# Minibinder edits against a bacterial heme-binding protein

The target was a heme-binding protein from bacteria, or possibly one domain of it.

Target sequence: MTWNQAVVTFIALGAATLSNLQSASALDMKPVLPTKLATKAAVEALETCKNKGYSVTATVIEPNGTILVTLREQEAGPHTIENSFNKAYTVSSFGRISGFSSTNQLINASKGKNAIGAFPLPAAPLYGLSYSDGGLSINSNGQLIGAIGVSGSKSGGIDNECAQAGLQTIQDDLD

Starting minibinder: MRIFVARKPGGKEIVVMAQTNNEEAFREFLSYLDLDNAKIHVVNVDDDDTSEEIVDKIFDALS

Computed backbone of the complex, before any changes:
Amino acid sequence: MTWNQAVVTFIALGAATLSNLQSASALDMKPVLPTKLATKAAVEALETCKNKGYSVTATVIEPNGTILVTLREQEAGPHTIENSFNKAYTVSSFGRISGFSSTNQLINASKGKNAIGAFPLPAAPLYGLSYSDGGLSINSNGQLIGAIGVSGSKSGGIDNECAQAGLQTIQDDLD
Amino acid sequence: MRIFVARKPGGKEIVVMAQTNNEEAFREFLSYLDLDNAKIHVVNVDDDDTSEEIVDKIFDALS
């Protein structure tokens, strides 16, 4: 009666406590844009602009501005290195506040009749920002995981088309 | 048909220069990015390679 009941009770308590003590992480897990997918988007953006007759730089970043890839055609002007980053950084930074996903949407919001309180442009340029088309956020299930910026065509509109082609080529892998 | 590729030492950033026969141009690009000590990889791509095939070749060279 004494030892067999004690052993069974001890084993049951030990088994329950071990199975329930596997700690959950104290950190939230968020999706991270893999560098290989970032590179695929950048390559497709570059190829799209090349097929349109333009040499560009494409930069893909994490939401915090950490660069994943800088892909430059040799003939892309040296300013395209910084400007492609700035377009990505702008949409990654401001898209969090207003829910827009492109520098085009930012520009259009700032030109609206009520730019105050919507998304006013600063009186002077801010470091690391670009107010030109060609920046797109990269999202997975509604969550911001990166941004792409393209610079070096004749217009921000063409840069934006190239960035969109790059994003489209990875979209199925993001959802 | 050549791509130069480097990875930031101790990081995940990669840097790529396309359509160049000029390794010196790529070394200047790396210097601009403060990556002078990064190992340079050369990747040969065909004109009919898809974006996926180009990416695979880049990452095979980096592995």
């Amino acid at each position: 009666m004494t030892w067999n009941q004690a052993v069974v009770t001890f084993i049951a308590l030990g088994a329950a406590t071990l199975s329930n003590l596997q700690s959950a992480s104290a950190l939230d897990m968020k999706p991270v844009l893999p560098t290989k997918l970032a590179t695929k988007a950048a390559v497709e953006a570059l190829e799209t602009c090349k097929n349109k007759g333009y040499s560009v730089t494409a930069t893909v970043i994490e939401p915090n501005g950490t660069i994943l890839v800088t892909l430059r055609e040799q003939e892309a002007g040296p300013h395209t290195i910084e400007n492609s980053f700035n377009k990505a950084y702008t949409v990654s930074s401001f898209g969090r506040i207003s829910g827009f996903s492109s520098t085009n949407q930012l520009i259009n919001a700032s030109k609206g009749k009520n730019a105050i309180g919507a998304f006013p442009l600063p009186a002077a340029p801010l470091y690391g920002l670009s107010y030109s088309d060609g920046g797109l956020s990269i999202n997975s299930n509604g969550q911001l995981i990166g941004a792409i910026g393209v610079s070096g065509s004749k217009s921000g509109g063409i840069d934006n088309e190239c960035a969109q082609a790059g994003l489209q080529t990875i979209q199925d892998d993001l959802d | 048909m050549r791509i130069f590729v480097a990875r930031k030492p101790g990081g995940k950033e990669i840097v790529v220069m396309a359509q160049t026969n000029n390794e010196e141009a790529f070394r200047e690009f790396l210097s601009y990015l403060d990556l002078d000590n990064a190992k340079i990889h050369v990747v040969n791509v065909d004109d009919d390679d898809t974006s996926e095939e180009i990416v695979d070749k880049i990452f095979d060279a980096l592995s």

All structures and binding outcomes here are computed predictions, with no experimental measurements behind them.

## The first helix and second strand

The first candidate changed Phe29 to Tyr in the binder's first helix, and predicted binding decreased. Phe29 had rested against target Arg72 and Ile81, whereas Tyr reached only Ile81. Binder Tyr32 also lost Ile81, and binder Gln19 lost target Lys50. The added hydroxyl may have been awkward to accommodate.

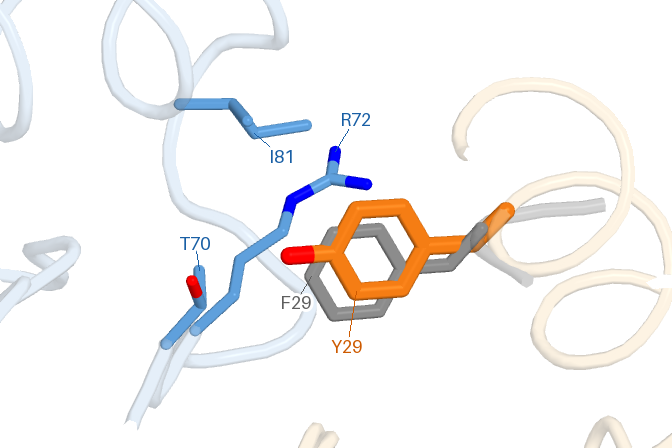
Phe29 to Tyr near target Thr70, Arg72 and Ile81, with the old side chain gray, the new one orange and target residues blue. Throughout, dashed lines are the polar contacts of just the one model drawn; the discussion ignores those that don't recur across predictions.

Ile14 to Phe, Ala18 to Val and Tyr32 to Lys together placed the next candidate far below the incumbent in predicted binding. In the binder's second strand, Ile14 had contacted target Thr35, Thr39 and Val69 and made backbone hydrogen bonds with Leu68 and Thr70. Phe met only target Ile67. Val18 still touched target Arg72 but lost the backbone bonds to Arg72 and Gln74, while Lys32 hardly reached target Ile81. A new backbone bond from binder Val15 to target Leu68 suggested that the strand pairing had slipped, though no single edit could be blamed.

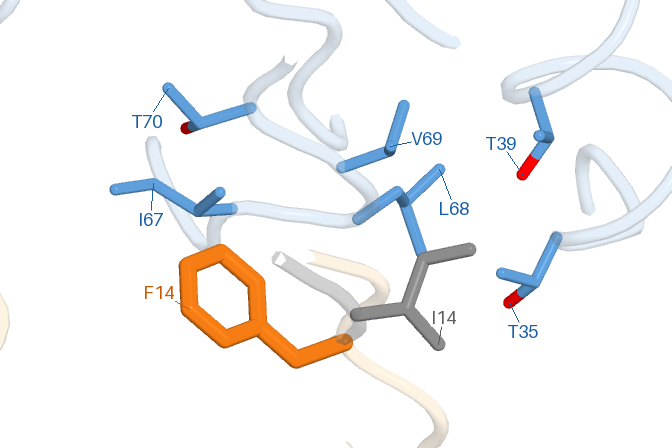
Ile14 to Phe, with target Thr35, Thr39 and Ile67 through Thr70.

With Phe29 to Val, the modelled grip was looser than before. The smaller side chain kept target Ile81 but no longer reached Arg72. New contacts from binder Lys12 to target Thr35 and binder Leu33 to target Thr70 evidently did not compensate.

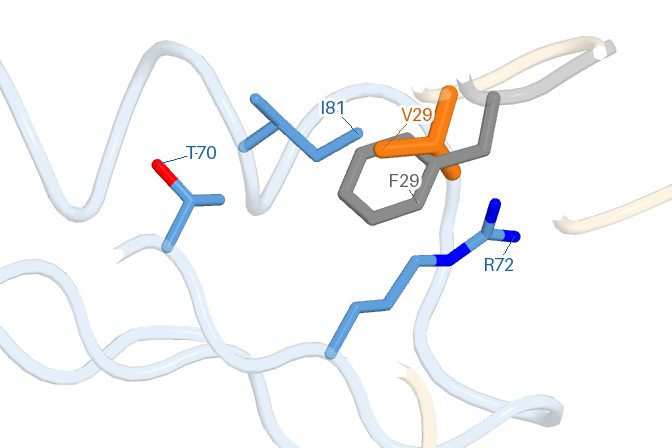
Phe29 to Val, with target Thr70, Arg72 and Ile81.

Lys12 to Asp, Ile14 to Val and Ala25 to Glu were together expected to weaken the complex greatly. No reliable binding arrangement emerged, so the new contacts could not be read. Lys12, in a binder loop, had formed a salt bridge with target Glu62, which Asp might repel. Val also shortened the well-packed Ile14, while Ala25 in the first helix had only grazed target Gln74. The effects could not be separated.

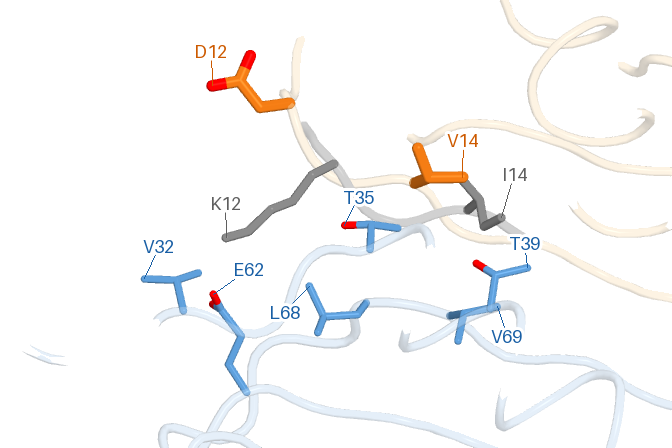
Ile14 to Val and Lys12 to Asp, with target Thr35, Thr39, Glu62, Leu68 and Val69.

## The second helix and the loops

Glu52 to Asp, in the binder's second helix, produced essentially no change in predicted binding. The shorter acid kept the salt bridge with target Lys40 and also packed against it, so either length seemed to serve. The starting design remained the incumbent.

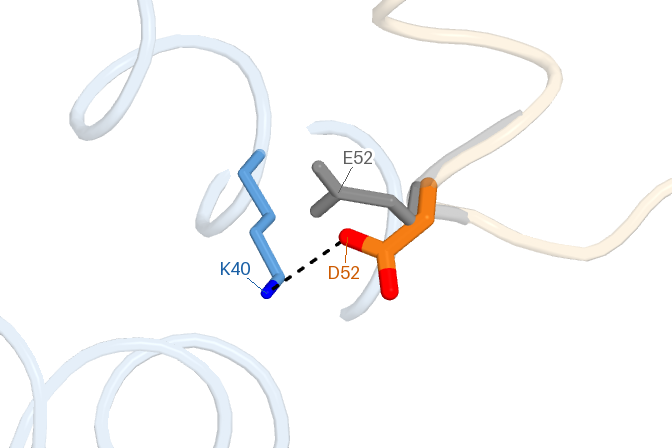
Glu52 to Asp beside target Lys40.

Gln19 to Gly lifted predicted binding above the incumbent's and was carried forward. In the loop after the binder's second strand, Gln had lain against target Lys50 and Glu73, while Gly only brushed Glu73 and Gln74. Contacts did not explain the gain. Glycine's backbone freedom may have eased the strand's exit from the interface.

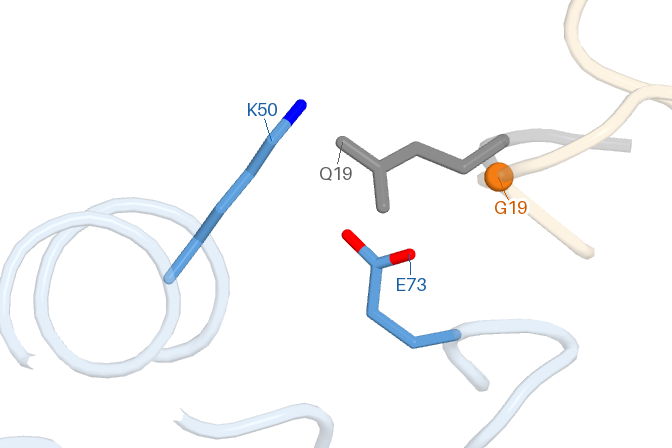
Gln19 to Gly, with target Lys50 and Glu73.

The candidate combining Lys12 to Asn, Gly19 to Thr and Ile54 to Asn had a much looser modelled grip. Asn12 gave up the salt bridge with target Glu62 and most of the contact with Leu68. In the second helix, polar Asn54 scarcely met target Val43, against which Ile had packed. Thr19 gained a hydrogen bond to target Gln74, but the combined losses apparently mattered more.

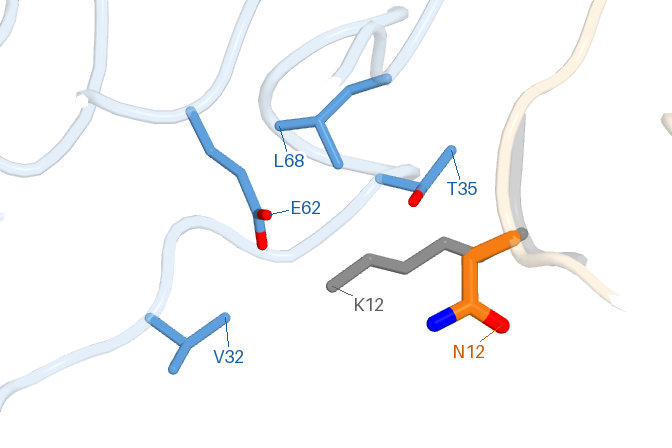
Lys12 to Asn, with target Thr35, Glu62 and Leu68.

## Around the target strand

Phe29 to Tyr, now on the Gly19 background, was again expected to weaken the complex. This time Tyr kept both target Arg72 and Ile81, so lost contacts could not account for the result. A cost of partly burying the hydroxyl would fit both Tyr candidates.

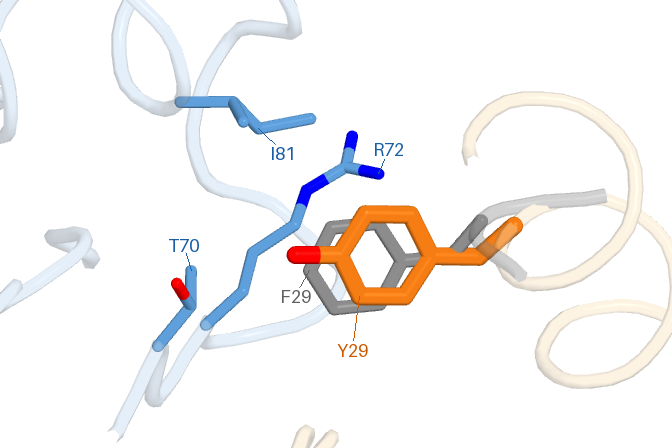
Phe29 to Tyr, with target Thr70, Arg72 and Ile81.

Glu13 to Gln, Val16 to Ile and Met17 to Leu together increased predicted binding, and this candidate became the incumbent. Gln13, in the loop before the binder's second strand, kept target Ile67 and added a hydrogen bond to Thr70. Within the strand, Ile16 preserved the backbone bonds to target Thr70 and Arg72 and the packing on Leu71. Leu17, like Met, lay against target Arg72 and Gln74. Binder Ile14 lost target Val69. The new bond or a snugger hydrophobic fit may have helped, but no edit was tested alone.

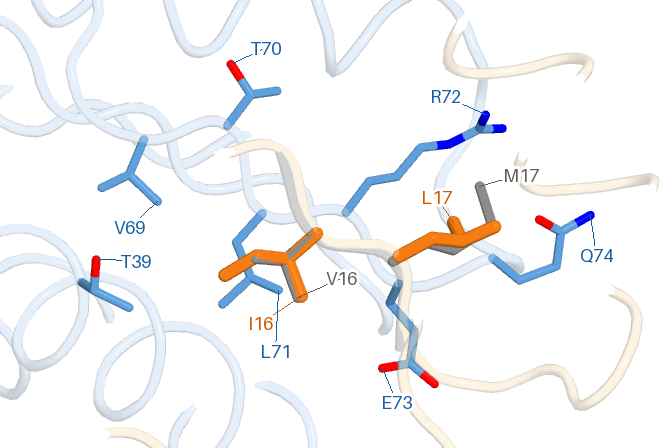
Val16 to Ile and Met17 to Leu, with target Thr39 and Val69 through Gln74.

Phe29 to Ile left predicted binding far below the incumbent's. Like Val, Ile held target Ile81 and lost Arg72. Binder Gln13 also lost its bond to target Thr70, while binder Lys12 gained one to target Thr35. A branched aliphatic side chain seemed a poor substitute for a flat ring, which can lie along an arginine.

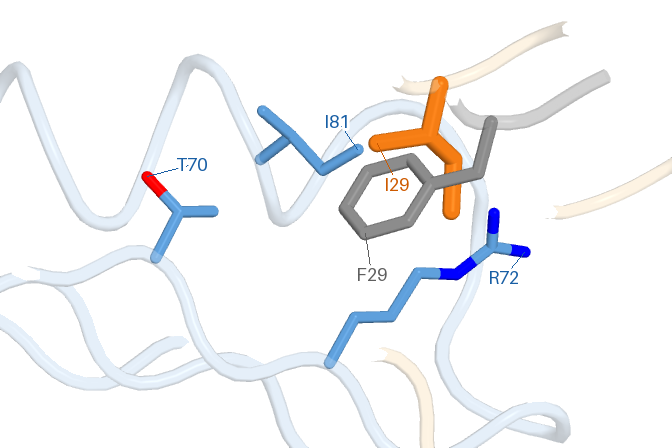
Phe29 to Ile, with target Thr70, Arg72 and Ile81.

Leu17 to Ile loosened the modelled grip considerably. Leu had touched target Arg72 and Gln74, but its isomer kept only Gln74. Binder Gln13's bond to target Thr70 disappeared, and binder Thr20 gained a backbone bond to target Gln74. Branching next to the backbone probably cost the reach that both Met and Leu had offered.

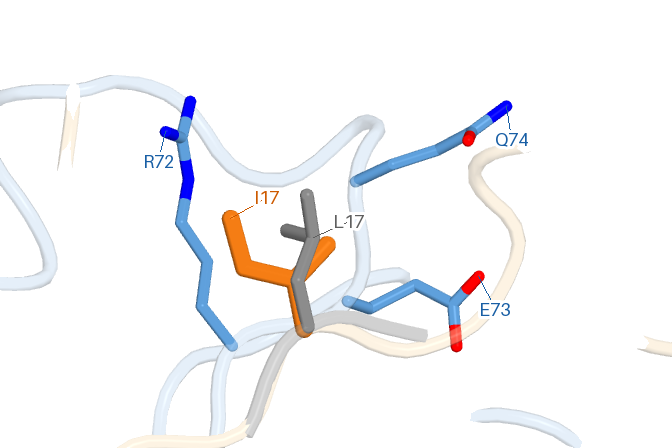
Leu17 to Ile, with target Arg72, Glu73 and Gln74.

## The second helix and neighboring sites

Gly19 to Gln, Glu52 to Gln and Phe59 to Met were together expected to weaken the complex severely. Gln19 restored the contacts with target Lys50 and Glu73, reversing an earlier favorable edit. Gln52 reduced the salt bridge with target Lys40 to a hydrogen bond and packing. In the second helix, Phe59 had spanned target Thr35, Lys36 and Thr39, but Met retained only Lys36. Any of the three could have contributed.

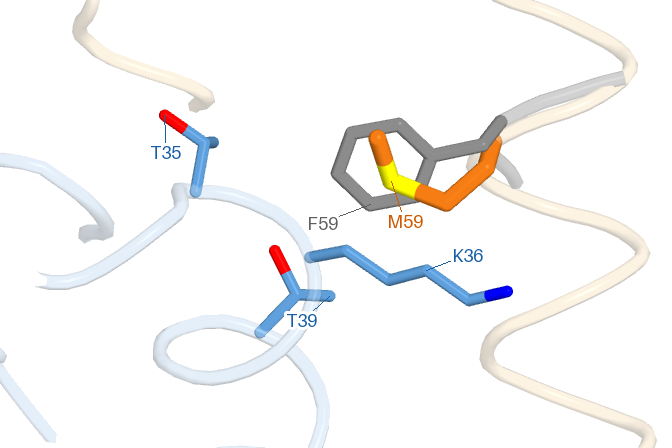
Phe59 to Met, with target Thr35, Lys36 and Thr39.

Ile58 to Phe, also in the second helix, brought a decrease in predicted binding. Ile had barely reached target Thr39 and Val43, whereas Phe packed against Thr39. That added contact did not explain the decline, though the ring may have crowded the neighboring helices.

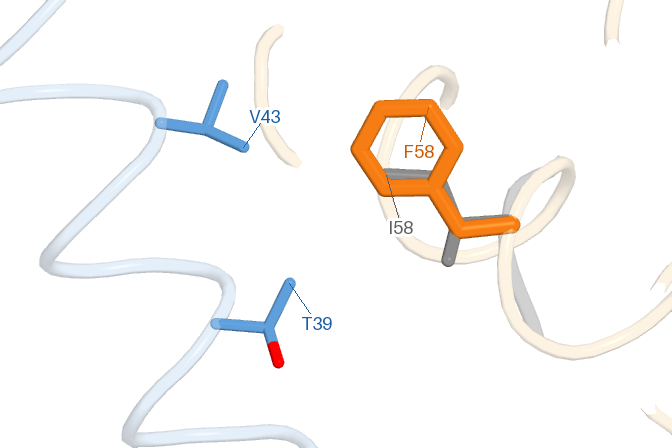
Ile58 to Phe, with target Thr39 and Val43.

Phe59 to Trp came out about level with the incumbent in predicted binding and was not kept. The larger ring covered the same target residues, Thr35, Lys36 and Thr39, suggesting room for either aromatic. Binder Gln13's bond to target Thr70 was lost here too, so that bond alone seemed unlikely to be decisive.

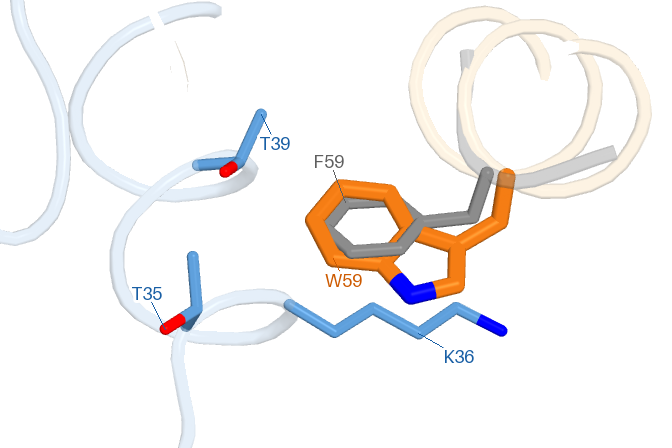
Phe59 to Trp, with target Thr35, Lys36 and Thr39.

With Leu17 to Phe, Phe29 to Asp and Ser51 to Val, the modelled grip was looser. Phe17 kept target Arg72 and Gln74, and Asp29 kept target Arg72 and Ile81 while adding a salt bridge to Arg72. In the second helix, Val51 packed on target Val43 and Glu44 but lacked the hydrogen bond Ser had made to Glu44. Among other shifts, binder Tyr32 gained a bond to target Glu82 and binder Gln13 lost its bond to target Thr70. Losing the serine hydroxyl or putting a charge beside target Ile81 may have outweighed the gains.

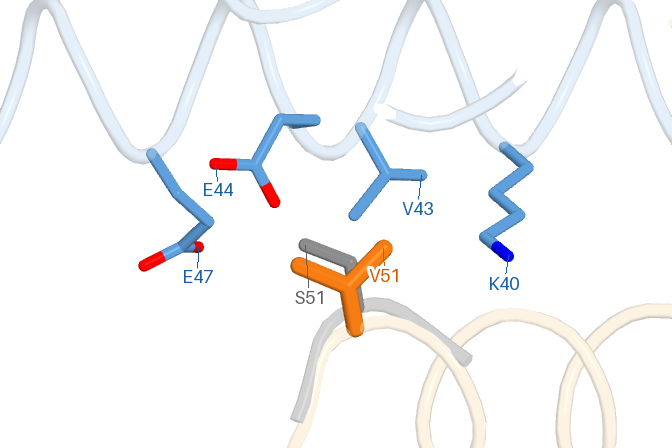
Ser51 to Val, with target Lys40, Val43, Glu44 and Glu47.

Ser51 to Tyr was expected to weaken the complex. Tyr spread across target Val43, Glu44 and Glu47 but, like Val, made no hydrogen bond to Glu44. Binder Ile54 also lost target Val43. A small hydrogen-bond donor appeared to suit this site better than added bulk.

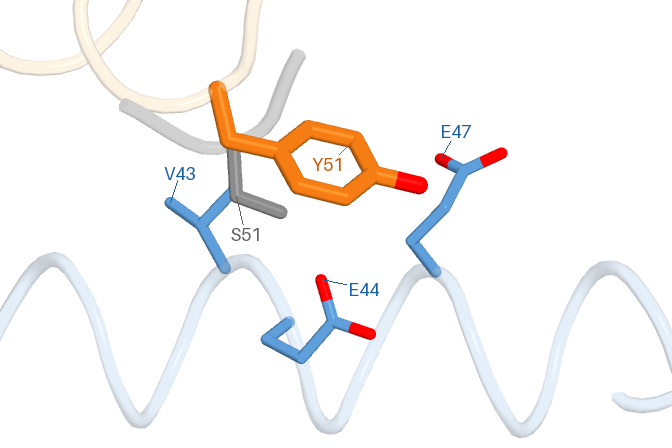
Ser51 to Tyr, with target Val43, Glu44 and Glu47.

## What the predictions favor

The best design carried Glu13 to Gln, Val16 to Ile, Met17 to Leu and Gln19 to Gly. Its predicted binding was far better than the starting design's, and its interface was modelled with confidence.

Final minibinder: MRIFVARKPGGKQIVILAGTNNEEAFREFLSYLDLDNAKIHVVNVDDDDTSEEIVDKIFDALS

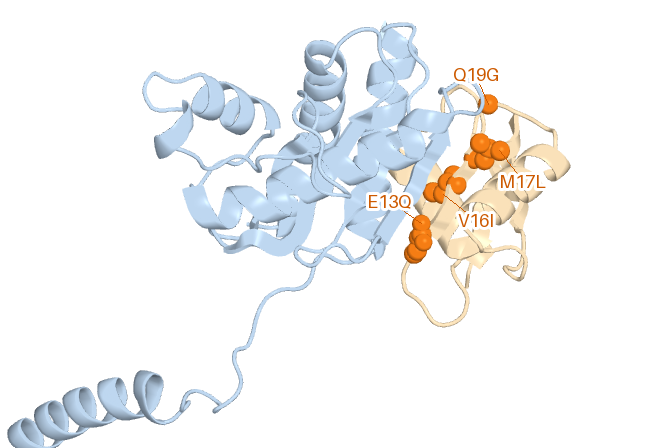
The whole final complex, with the target pale blue, the binder pale orange and side chains that differ from the start as orange spheres.

The predictions favored a binder strand whose Ile14, Ile16 and Ala18 paired by backbone hydrogen bonds with target Leu68, Thr70, Arg72 and Gln74. Ahead of it, binder Lys12 supplied a positive charge for target Glu62, and Gln13 a polar partner for target Thr70. Binder position 17 preferred Leu over Ile for reaching target Arg72, and position 19 did best as Gly. Phe was the best residue tried at binder position 29, against target Arg72 and Ile81.

On the binder's second helix, the favored pattern was Ser51 bonding to target Glu44, either acid at 52 for target Lys40, and Phe or Trp at 59 over target Thr35, Lys36 and Thr39. Binder Ile54 and Val55 added hydrophobic packing, and Asp56 paired with target Lys36, although 55 and 56 were never varied.

Single edits argued against Tyr, Val or Ile at binder position 29, Ile at 17, Tyr at 51 and Phe at 58. Combined edits argued, less directly, against disturbing the strand pairing or removing the salt bridges. Extra contacts alone were a poor guide to predicted binding.